# A nanobody against the Pam3 gp18-like plug domain

Target sequence: MEYIDIEKDLIPYRFDISLAEEMYTLEVHYNADYDFFTVDLELNGEILAVGEKLVYGMPIFYDIQDNRFPKVPIIPYDESEQQTEVNWKTLSESVFLYVIDEEGENTG

Starting nanobody: QLQLVESGGGLVQAGGSLRLSCTASGSYYHMGWFRQGPGKEREFVAVIFGSNGKTYYVDSVKGRFTISRDNAKNTLYLQMNSLKSEDTAVYYCAATRGKYSPFRYWGKGTRVTVSS

Predicted starting complex, target first:
Amino acid sequence: MEYIDIEKDLIPYRFDISLAEEMYTLEVHYNADYDFFTVDLELNGEILAVGEKLVYGMPIFYDIQDNRFPKVPIIPYDESEQQTEVNWKTLSESVFLYVIDEEGENTG
Amino acid sequence: QLQLVESGGGLVQAGGSLRLSCTASGSYYHMGWFRQGPGKEREFVAVIFGSNGKTYYVDSVKGRFTISRDNAKNTLYLQMNSLKSEDTAVYYCAATRGKYSPFRYWGKGTRVTVSS
């Protein structure tokens, strides 16, 4: 299962990424007061979302009825299931942003 | 050791054409072009998706720019036609190593100036 690689030491920062054959920019922020991360989403320079919190096991941008948003779920998760929180200690250590897409194109 | 090297930038009259090249020293998944105009943030221009080879363009260049890739030469191209002053920018080749990886690999850029 593929994931979005976040360089924790660079936060806050932004990067360009392809999601579901669309070109997005993600910007990642950290709230040191409450120990959580958020993401902002842009499409072609247009801001679509600001301050989406990364919550363990919860798809970001879930249930959004705007077809400009990514068509693939992105879920913070620990494959070892030893951690259940997304915070400074866990992000990019044991918890990663997994992208859930249809694997039929290459799973043969 | 992984490198992207752009070439082909220069001064060109409005309405003219220019072809940019980007030679890659390694294997990449998605490859594309970005640009940064004077006093502006870097913006997306065009991409070839690694998954299926489809292309995608920002609206402002559709019909004028064509991205292509020569796998034998490991070279990405951007053919720019009907150039406008708004196209003046430093153009960057950029790439990913995976389907959902960020565009993390960048060339140093090649300058394009479109004069009126």
């Amino acid at each position: 299962m593929e994931y979005i690689d976040i360089e924790k030491d660079l936060i806050p920062y932004r990067f360009d990424i392809s999601l579901a054959e669309e070109m997005y920019t993600l910007e990642v922020h950290y709230n040191a007061d409450y120990d959580f991360f958020t993401v902002d989403l842009e499409l072609n320079g247009e801001i679509l979302a600001v301050g989406e919190k990364l919550v363990y096991g919860m798809p970001i941008f879930y249930d959004i009825q705007d077809n400009r948003f990514p068509k693939v779920p992105i879920i913070p998760y620990d494959e070892s299931e030893q951690q259940t929180e997304v915070n400074w200690k866990t992000l990019s250590e044991s918890v990663f942003l997994y992208v859930i897409d249809e694997e039929g194109e290459n799973t043969g | 050791q992984l490198q992207l090297v752009e070439s082909g930038g220069g001064l060109v009259q409005a309405g003219g054409s220019l072809r940019l090249s980007c030679t890659a020293s390694g294997s990449y998944y998605h490859m594309g072009w970005f640009r940064q105009g004077p006093g502006k943030e870097r913006e997306f221009v065009a991409v070839i998706f690694g998954s299926n080879g489809k292309t995608y363009y920002v609206d402002s260049v559709k019909g004028r720019f064509t991205i292509s890739r020569d796998n034998a030469k490991n070279t990405l191209y951007l053919q720019m036609n009907s150039l406008k002053s708004e196209d003046t920018a430093v153009y960057y080749c950029a790439a990913t190593r995976g389907k959902y990886s960020p565009f993390r690999y960048w060339g140093k850029g090649t300058r394009v100036t479109v004069s009126s």

The target is a cyanophage baseplate Pam3 plug gp18 domain-containing protein from Bacillales, possibly one domain of it. The site runs along target residues Phe15 to Met23, two strand segments joined by a short loop, and takes in acidic neighbours such as target Glu2 and Asp101. The nanobody meets it with its framework, its second binding loop (CDR2) and its third (CDR3).

All structures and binding effects here are computed predictions, not experimental measurements. Numbering is sequential along each chain and follows no antibody scheme. Target residues are labelled as such, and all others belong to the nanobody. Each mutant is made from, and compared with, the baseline: the best design so far.

## CDR2 and CDR3 at the acidic patches

Mutant 1. Ser51 has no steady target contact, and Ser101 only grazes target Ile17. What do S51E and S101I do?

Result: The mutant ranks lower and is dropped. Glu51 lies near target Glu21, while Ile101 merely brushes target Tyr3, Asp5 and Ile17. Like charges probably repel, with little new packing to compensate.

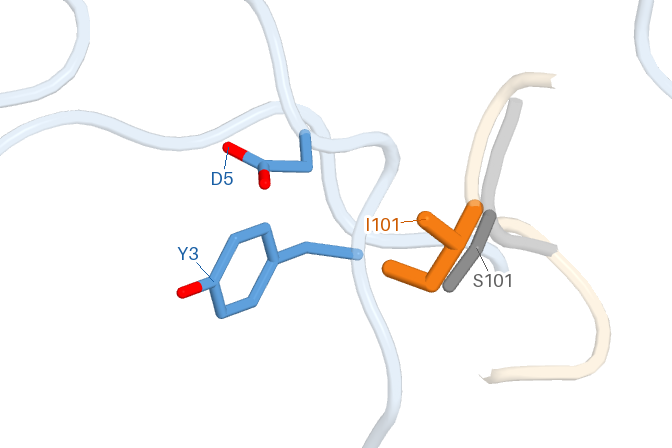
S101I near target Tyr3 and Asp5, with the old side chain gray, the new one orange and target residues blue. In every panel, a dashed line is a polar contact in that particular model; the description keeps to bonds found in a majority of the models.

Mutant 2. Tyr56 hydrogen-bonds to target Glu22 and rests on target Met23. Tyr100 lies against target Glu2, Leu19, Val99 and Asp101, hydrogen-bonding to the last. What follows from Y56Q and Y100N?

Result: A predicted gain, and both changes enter the baseline. Gln56 keeps the old contacts. Asn100 still touches target Leu19 and Val99, and hydrogen-bonds to target Glu2, Asp101 and the Ala20 backbone. His30 gains a hydrogen bond to target Ser18. A compact amide may suit the polar groups around position 100, though neither change is tested alone.

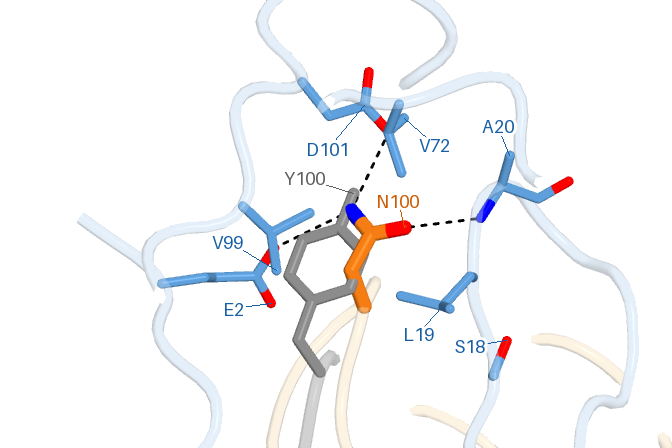
Y100N among target Glu2, Leu19, Ala20, Val99 and Asp101.

Mutant 3. Next to Asn100 and its hydrogen bonds, Pro102 sits against target Phe15 and Ile17. How do N100Y and P102G fare?

Result: The mutant is expected to be a much weaker binder. Tyr100 resumes its earlier contacts, Gly102 hardly reaches the target, and Ser101 loses its backbone hydrogen bond to target Ser18. Glycine lacks proline's nonpolar ring and rigidity, which may loosen the loop.

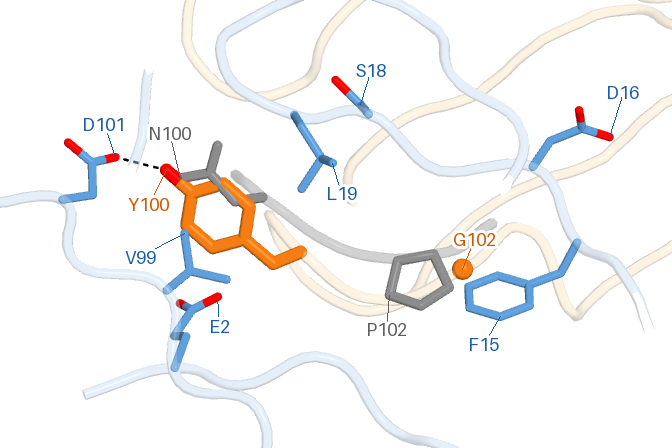
N100Y and P102G with target Glu2, Phe15, Ser18 and Asp101.

Mutant 4. Asn52 hydrogen-bonds to target Glu21, while Gln56 bonds to target Glu22 and touches target Met23. What happens with N52R and Q56D?

Result: This design ranks higher and becomes the baseline. Arg52 only skims target Glu21, and Asp56 sits near the like charge of target Glu22, so their own contacts do not explain the outcome. The benefit may be indirect, since Lys54 gains a salt bridge to target Glu22.

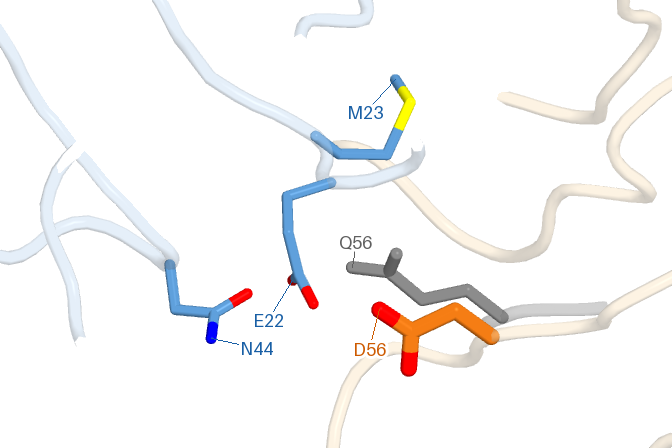
Q56D beside target Glu22, Met23 and Asn44.

## Along the target's strands

Mutant 5. Val47 touches target Met23, and Phe49 spreads across target Glu21, Glu22 and Met23. What is the effect of V47M and F49P?

Result: A large predicted loss. Met47 still reaches target Met23, but Pro49 has no steady contact and Lys54 loses its bonds to target Glu21 and Glu22. Proline removes a broad aromatic surface and may distort the strand leading into CDR2.

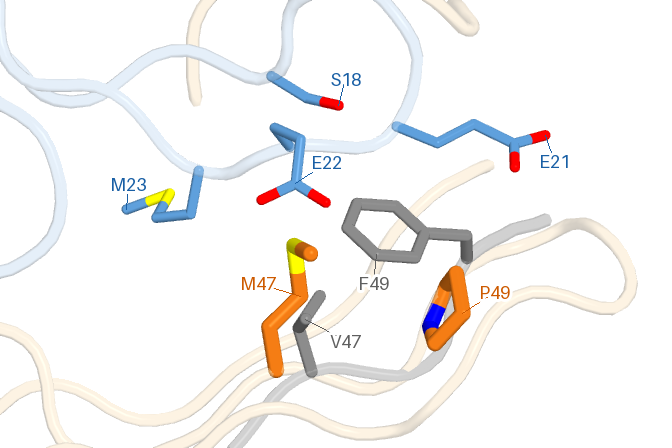
F49P and V47M facing target Ser18, Glu21, Glu22 and Met23.

Mutant 6. Ser101 pairs backbone to backbone with target Ser18, and Pro102 covers target Phe15 and Ile17. Where do S101R and P102Y leave the design?

Result: It ranks far lower. Arg101 forms salt bridges with target Glu2 and Asp101, and Tyr102 meets target Glu7, Tyr13 and Phe15, but the nanobody now sits differently. The larger side chains probably do not fit the original arrangement, however attractive their new contacts look.

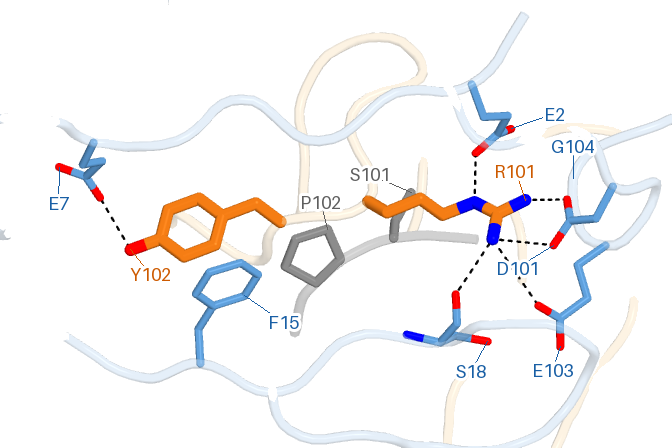
S101R and P102Y with target Glu2, Glu7, Phe15, Ser18 and Asp101.

Mutant 7. His30 and the Ser101 backbone both hydrogen-bond to target Ser18. What comes of H30Q and S101H?

Result: A much weaker binder is expected. Gln30 keeps a bond to target Ser18, but His101 loses the backbone pairing and makes only glancing contacts. The salt bridge from Lys54 also goes. A bulky ring at 101 may disturb how the loop meets the strand.

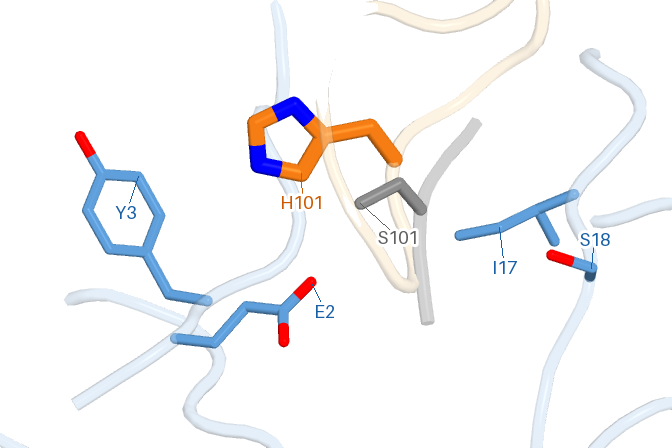
S101H near target Glu2, Tyr3, Ile17 and Ser18.

Mutant 8. Phe49 spans target Glu21 to Met23, and Asn100 bonds to target Glu2, Ala20 and Asp101. How do F49L and N100Y compare with the baseline?

Result: The pair ranks lower. Leu49 reaches only target Glu21, and Tyr100 gives up the hydrogen bonds to target Glu2 and Ala20. Leucine may be too small to replace the ring, although either change could contribute.

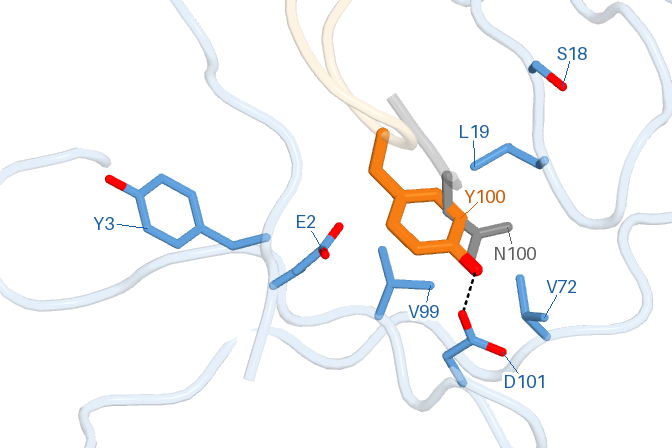
N100Y among target Glu2, Leu19, Val99 and Asp101.

## CDR3 beside the target's chain ends

Mutant 9. Gly98 grazes target Glu2. Lys99 bonds to that residue through its backbone and forms salt bridges with target Asp101 and Glu103. What do G98Y and K99R bring?

Result: The predicted loss is large. Tyr98 leans on target Glu2, but Arg99 makes only faint contacts and no salt bridges. Keeping the positive charge seems insufficient: arginine's shape, or the loss of a flexible glycine, may misplace it.

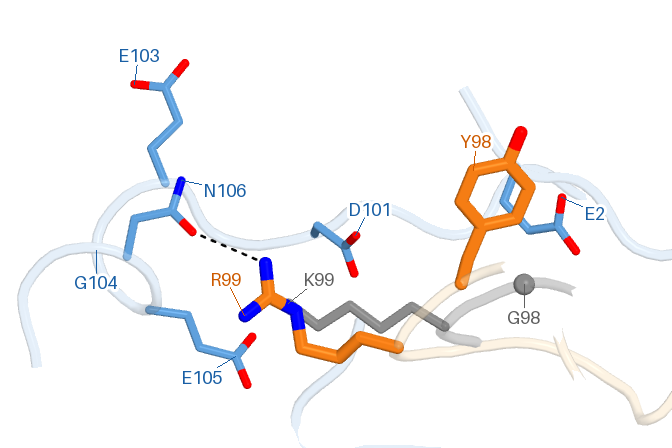
K99R and G98Y with target Glu2, Asp101 and Glu103.

Mutant 10. Lys99 pairs with target Asp101 and Glu103, and Ser101 with the backbone of target Ser18. What happens under K99V and S101L?

Result: This mutant ranks far lower. Val99 cannot form salt bridges, whereas Leu101 keeps the backbone bond and touches target Glu2. Removing the positive charge from an acidic patch is a likely cost.

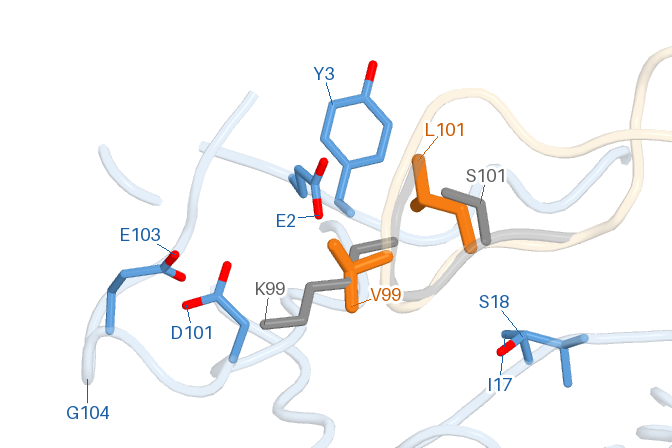
K99V and S101L with target Glu2, Ser18, Asp101 and Glu103.

## Around target Ser18 and Glu21

Mutant 11. Neither Gly50 nor Thr96 holds a steady target contact. How does the design respond to G50A and T96P?

Result: It is expected to be a far weaker binder. Ala50 brushes target Glu21, Pro96 brushes target Ser18, and His30 loses its hydrogen bond, while other bonds appear. These contacts explain little. Both changes restrict the backbone, so loop shape may be responsible.

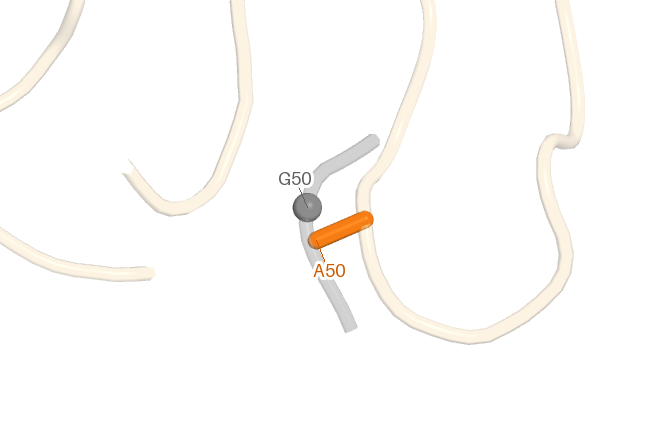
G50A, with no target residue close enough to be drawn.

Mutant 12. Asn100 bonds to target Glu2, Ala20 and Asp101, and Pro102 rests on target Phe15 and Ile17. What do N100Y and P102G do now that the baseline carries Arg52 and Asp56?

Result: A predicted loss, though milder than in mutant 3. Gly102 again makes only light contact, and Tyr100 keeps just the hydrogen bond to target Asp101. The same loss of packing and rigidity probably applies in both backgrounds.

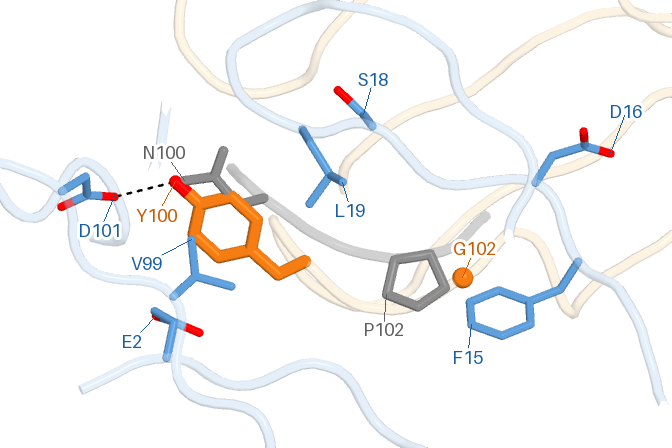
N100Y and P102G beside target Glu2, Phe15, Leu19 and Asp101.

Mutant 13. Ser101 pairs with target Ser18, next to Pro102 on target Phe15 and Ile17. What about S101G and P102D?

Result: The design ranks lower. Gly101 preserves the backbone bond, but Asp102 rests only on target Phe15, and Lys99 loses its salt bridge to target Asp101. A carboxylate probably suits this nonpolar patch poorly, and glycine may add slack.

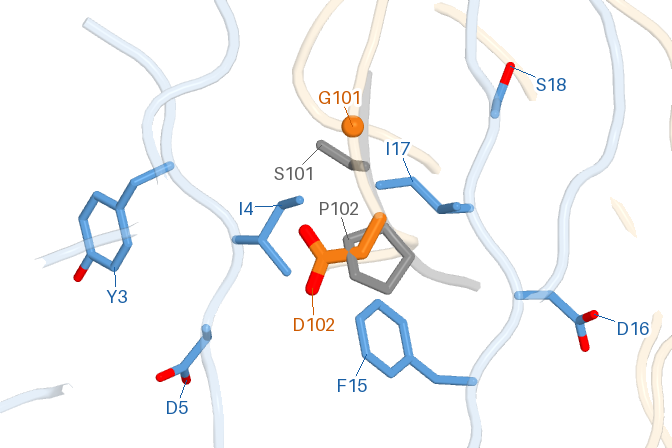
P102D and S101G along target Phe15, Asp16, Ile17 and Ser18.

Mutant 14. Val47 touches target Met23, and in this baseline Ser51 hydrogen-bonds to target Glu21. How do V47Y and S51R perform?

Result: They give a large predicted loss. Tyr47 keeps the contact with target Met23 and bonds to the backbone of target Glu21, while Arg51 finds no steady partner. Losing serine's bond or crowding position 47 may matter, but the contacts leave the size of the drop unexplained.

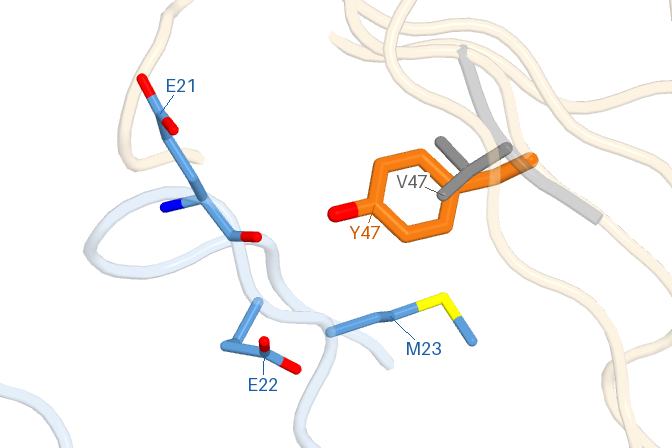
V47Y beside target Glu21, Glu22 and Met23.

## The CDR3 tip and its neighbours

Mutant 15. Gly98 skims target Glu2, and Asn100 links target Glu2, Ala20 and Asp101. What follows from G98R and N100L?

Result: The mutant ranks much lower. Arg98 gains a salt bridge to target Asp5, and Leu100 touches target Glu2, Tyr3 and Val99 without hydrogen bonding. His30 and Lys54 lose bonds too. The new charge pair apparently cannot offset this wider disruption.

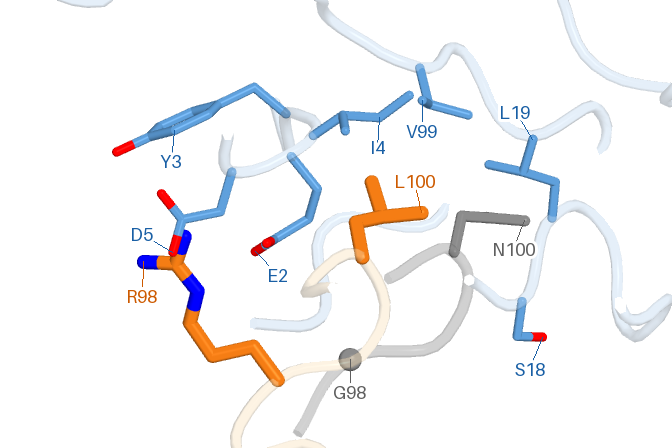
N100L and G98R with target Glu2, Tyr3, Asp5 and Val99.

Mutant 16. Asn100 bonds to target Glu2, Ala20 and Asp101, and Ser101 to target Ser18. Where do N100Y and S101D place the design?

Result: It ranks about level, and the baseline is kept. Tyr100 makes its familiar contacts, while the nanobody's new Asp101 only grazes target Ile17. Several bonds disappear, but Arg104 gains a salt bridge to target Asp5. The contacts do not clearly explain the tie, which suggests that neither Asn100 nor the backbone bond at 101 is indispensable.

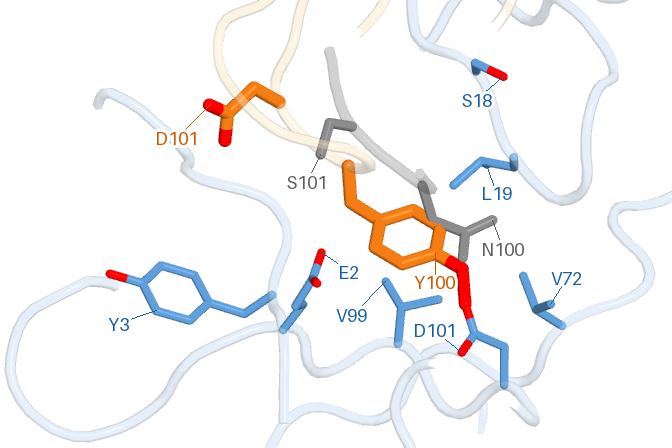
N100Y and S101D near target Glu2, Ser18, Leu19 and Val99.

Mutant 17. Phe49 lies across target Glu21, Glu22 and Met23, and Gly98 lightly touches target Glu2. What is the effect of F49H and G98R?

Result: Much weaker binding is predicted. His49 retains target Glu21 and Met23 but loses target Glu22, Arg98 rests on target Glu2, and Phe103 leaves target Ile17. A smaller, more polar ring at 49, a strained loop at 98, or both may be at fault.

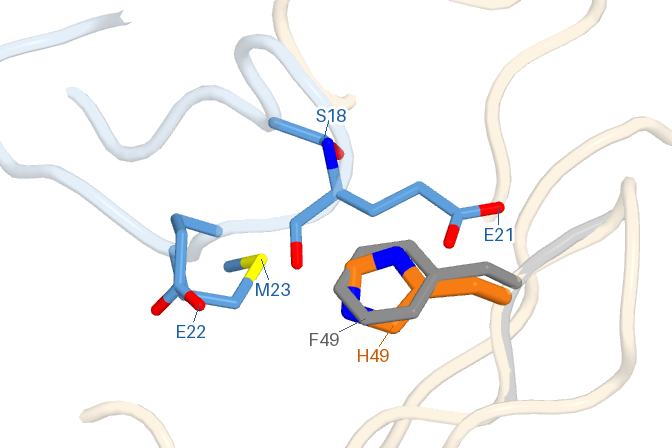
F49H facing target Ser18, Glu21, Glu22 and Met23.

Mutant 18. Lys99 forms salt bridges with target Asp101 and Glu103, and Asn100 bonds to target Glu2, Ala20 and Asp101. What do K99T and N100T do?

Result: A large predicted loss. Thr99 hydrogen-bonds to target Glu2 and Thr100 to the backbone of target Tyr3, but the salt bridges vanish, as do the bonds from His30 and Ser101 to target Ser18. Short, neutral threonine probably cannot replace lysine's reach and charge.

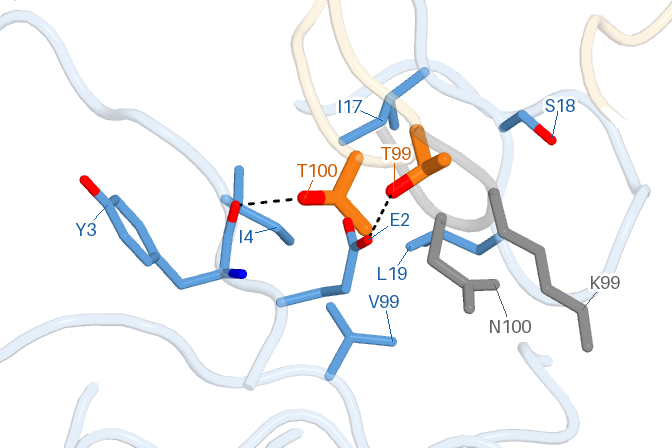
N100T and K99T with target Glu2, Tyr3, Ser18 and Val99.

## What this target wants from a binder

The best design is mutant 4, which carries N52R, Y56D and Y100N relative to the start. It ranks far higher than the starting nanobody, and its interface is predicted with confidence.

Final nanobody: QLQLVESGGGLVQAGGSLRLSCTASGSYYHMGWFRQGPGKEREFVAVIFGSRGKTDYVDSVKGRFTISRDNAKNTLYLQMNSLKSEDTAVYYCAATRGKNSPFRYWGKGTRVTVSS

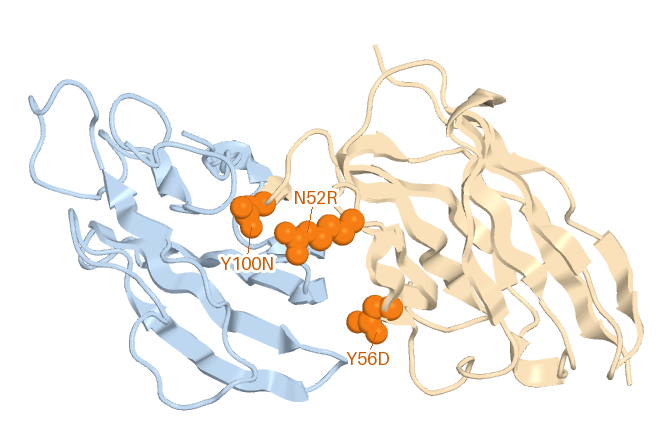
The final complex, with the target pale blue, the nanobody pale orange and side chains that differ from the start as orange spheres.

Because changes come in pairs, preferences at single positions are inferences. In CDR3, the predictions favor lysine at 99, reaching target Asp101 and Glu103, and asparagine at 100, bonding to target Glu2, Ala20 and Asp101. Tyrosine at 100 keeps pace when paired with S101D. They also favor a small residue at 101 beside target Ser18, and proline at 102 over target Phe15 and Ile17. Phe103, never varied, pairs its backbone with target Asp16.

Across the rest of the site, the favored design surrounds target Met23 with nonpolar Phe34, Phe44, Val47 and Phe49, and meets target Glu21 and Glu22 with Ser51 and Lys54.

The predictions argue against bulk at 101, an acid at 51, and replacing Phe49, Lys99 or Pro102. They also counsel caution at Gly50, Thr96 and Gly98, which make little contact but may shape the loops. A new salt bridge is no guarantee of a predicted gain, especially when existing contacts are lost to make it.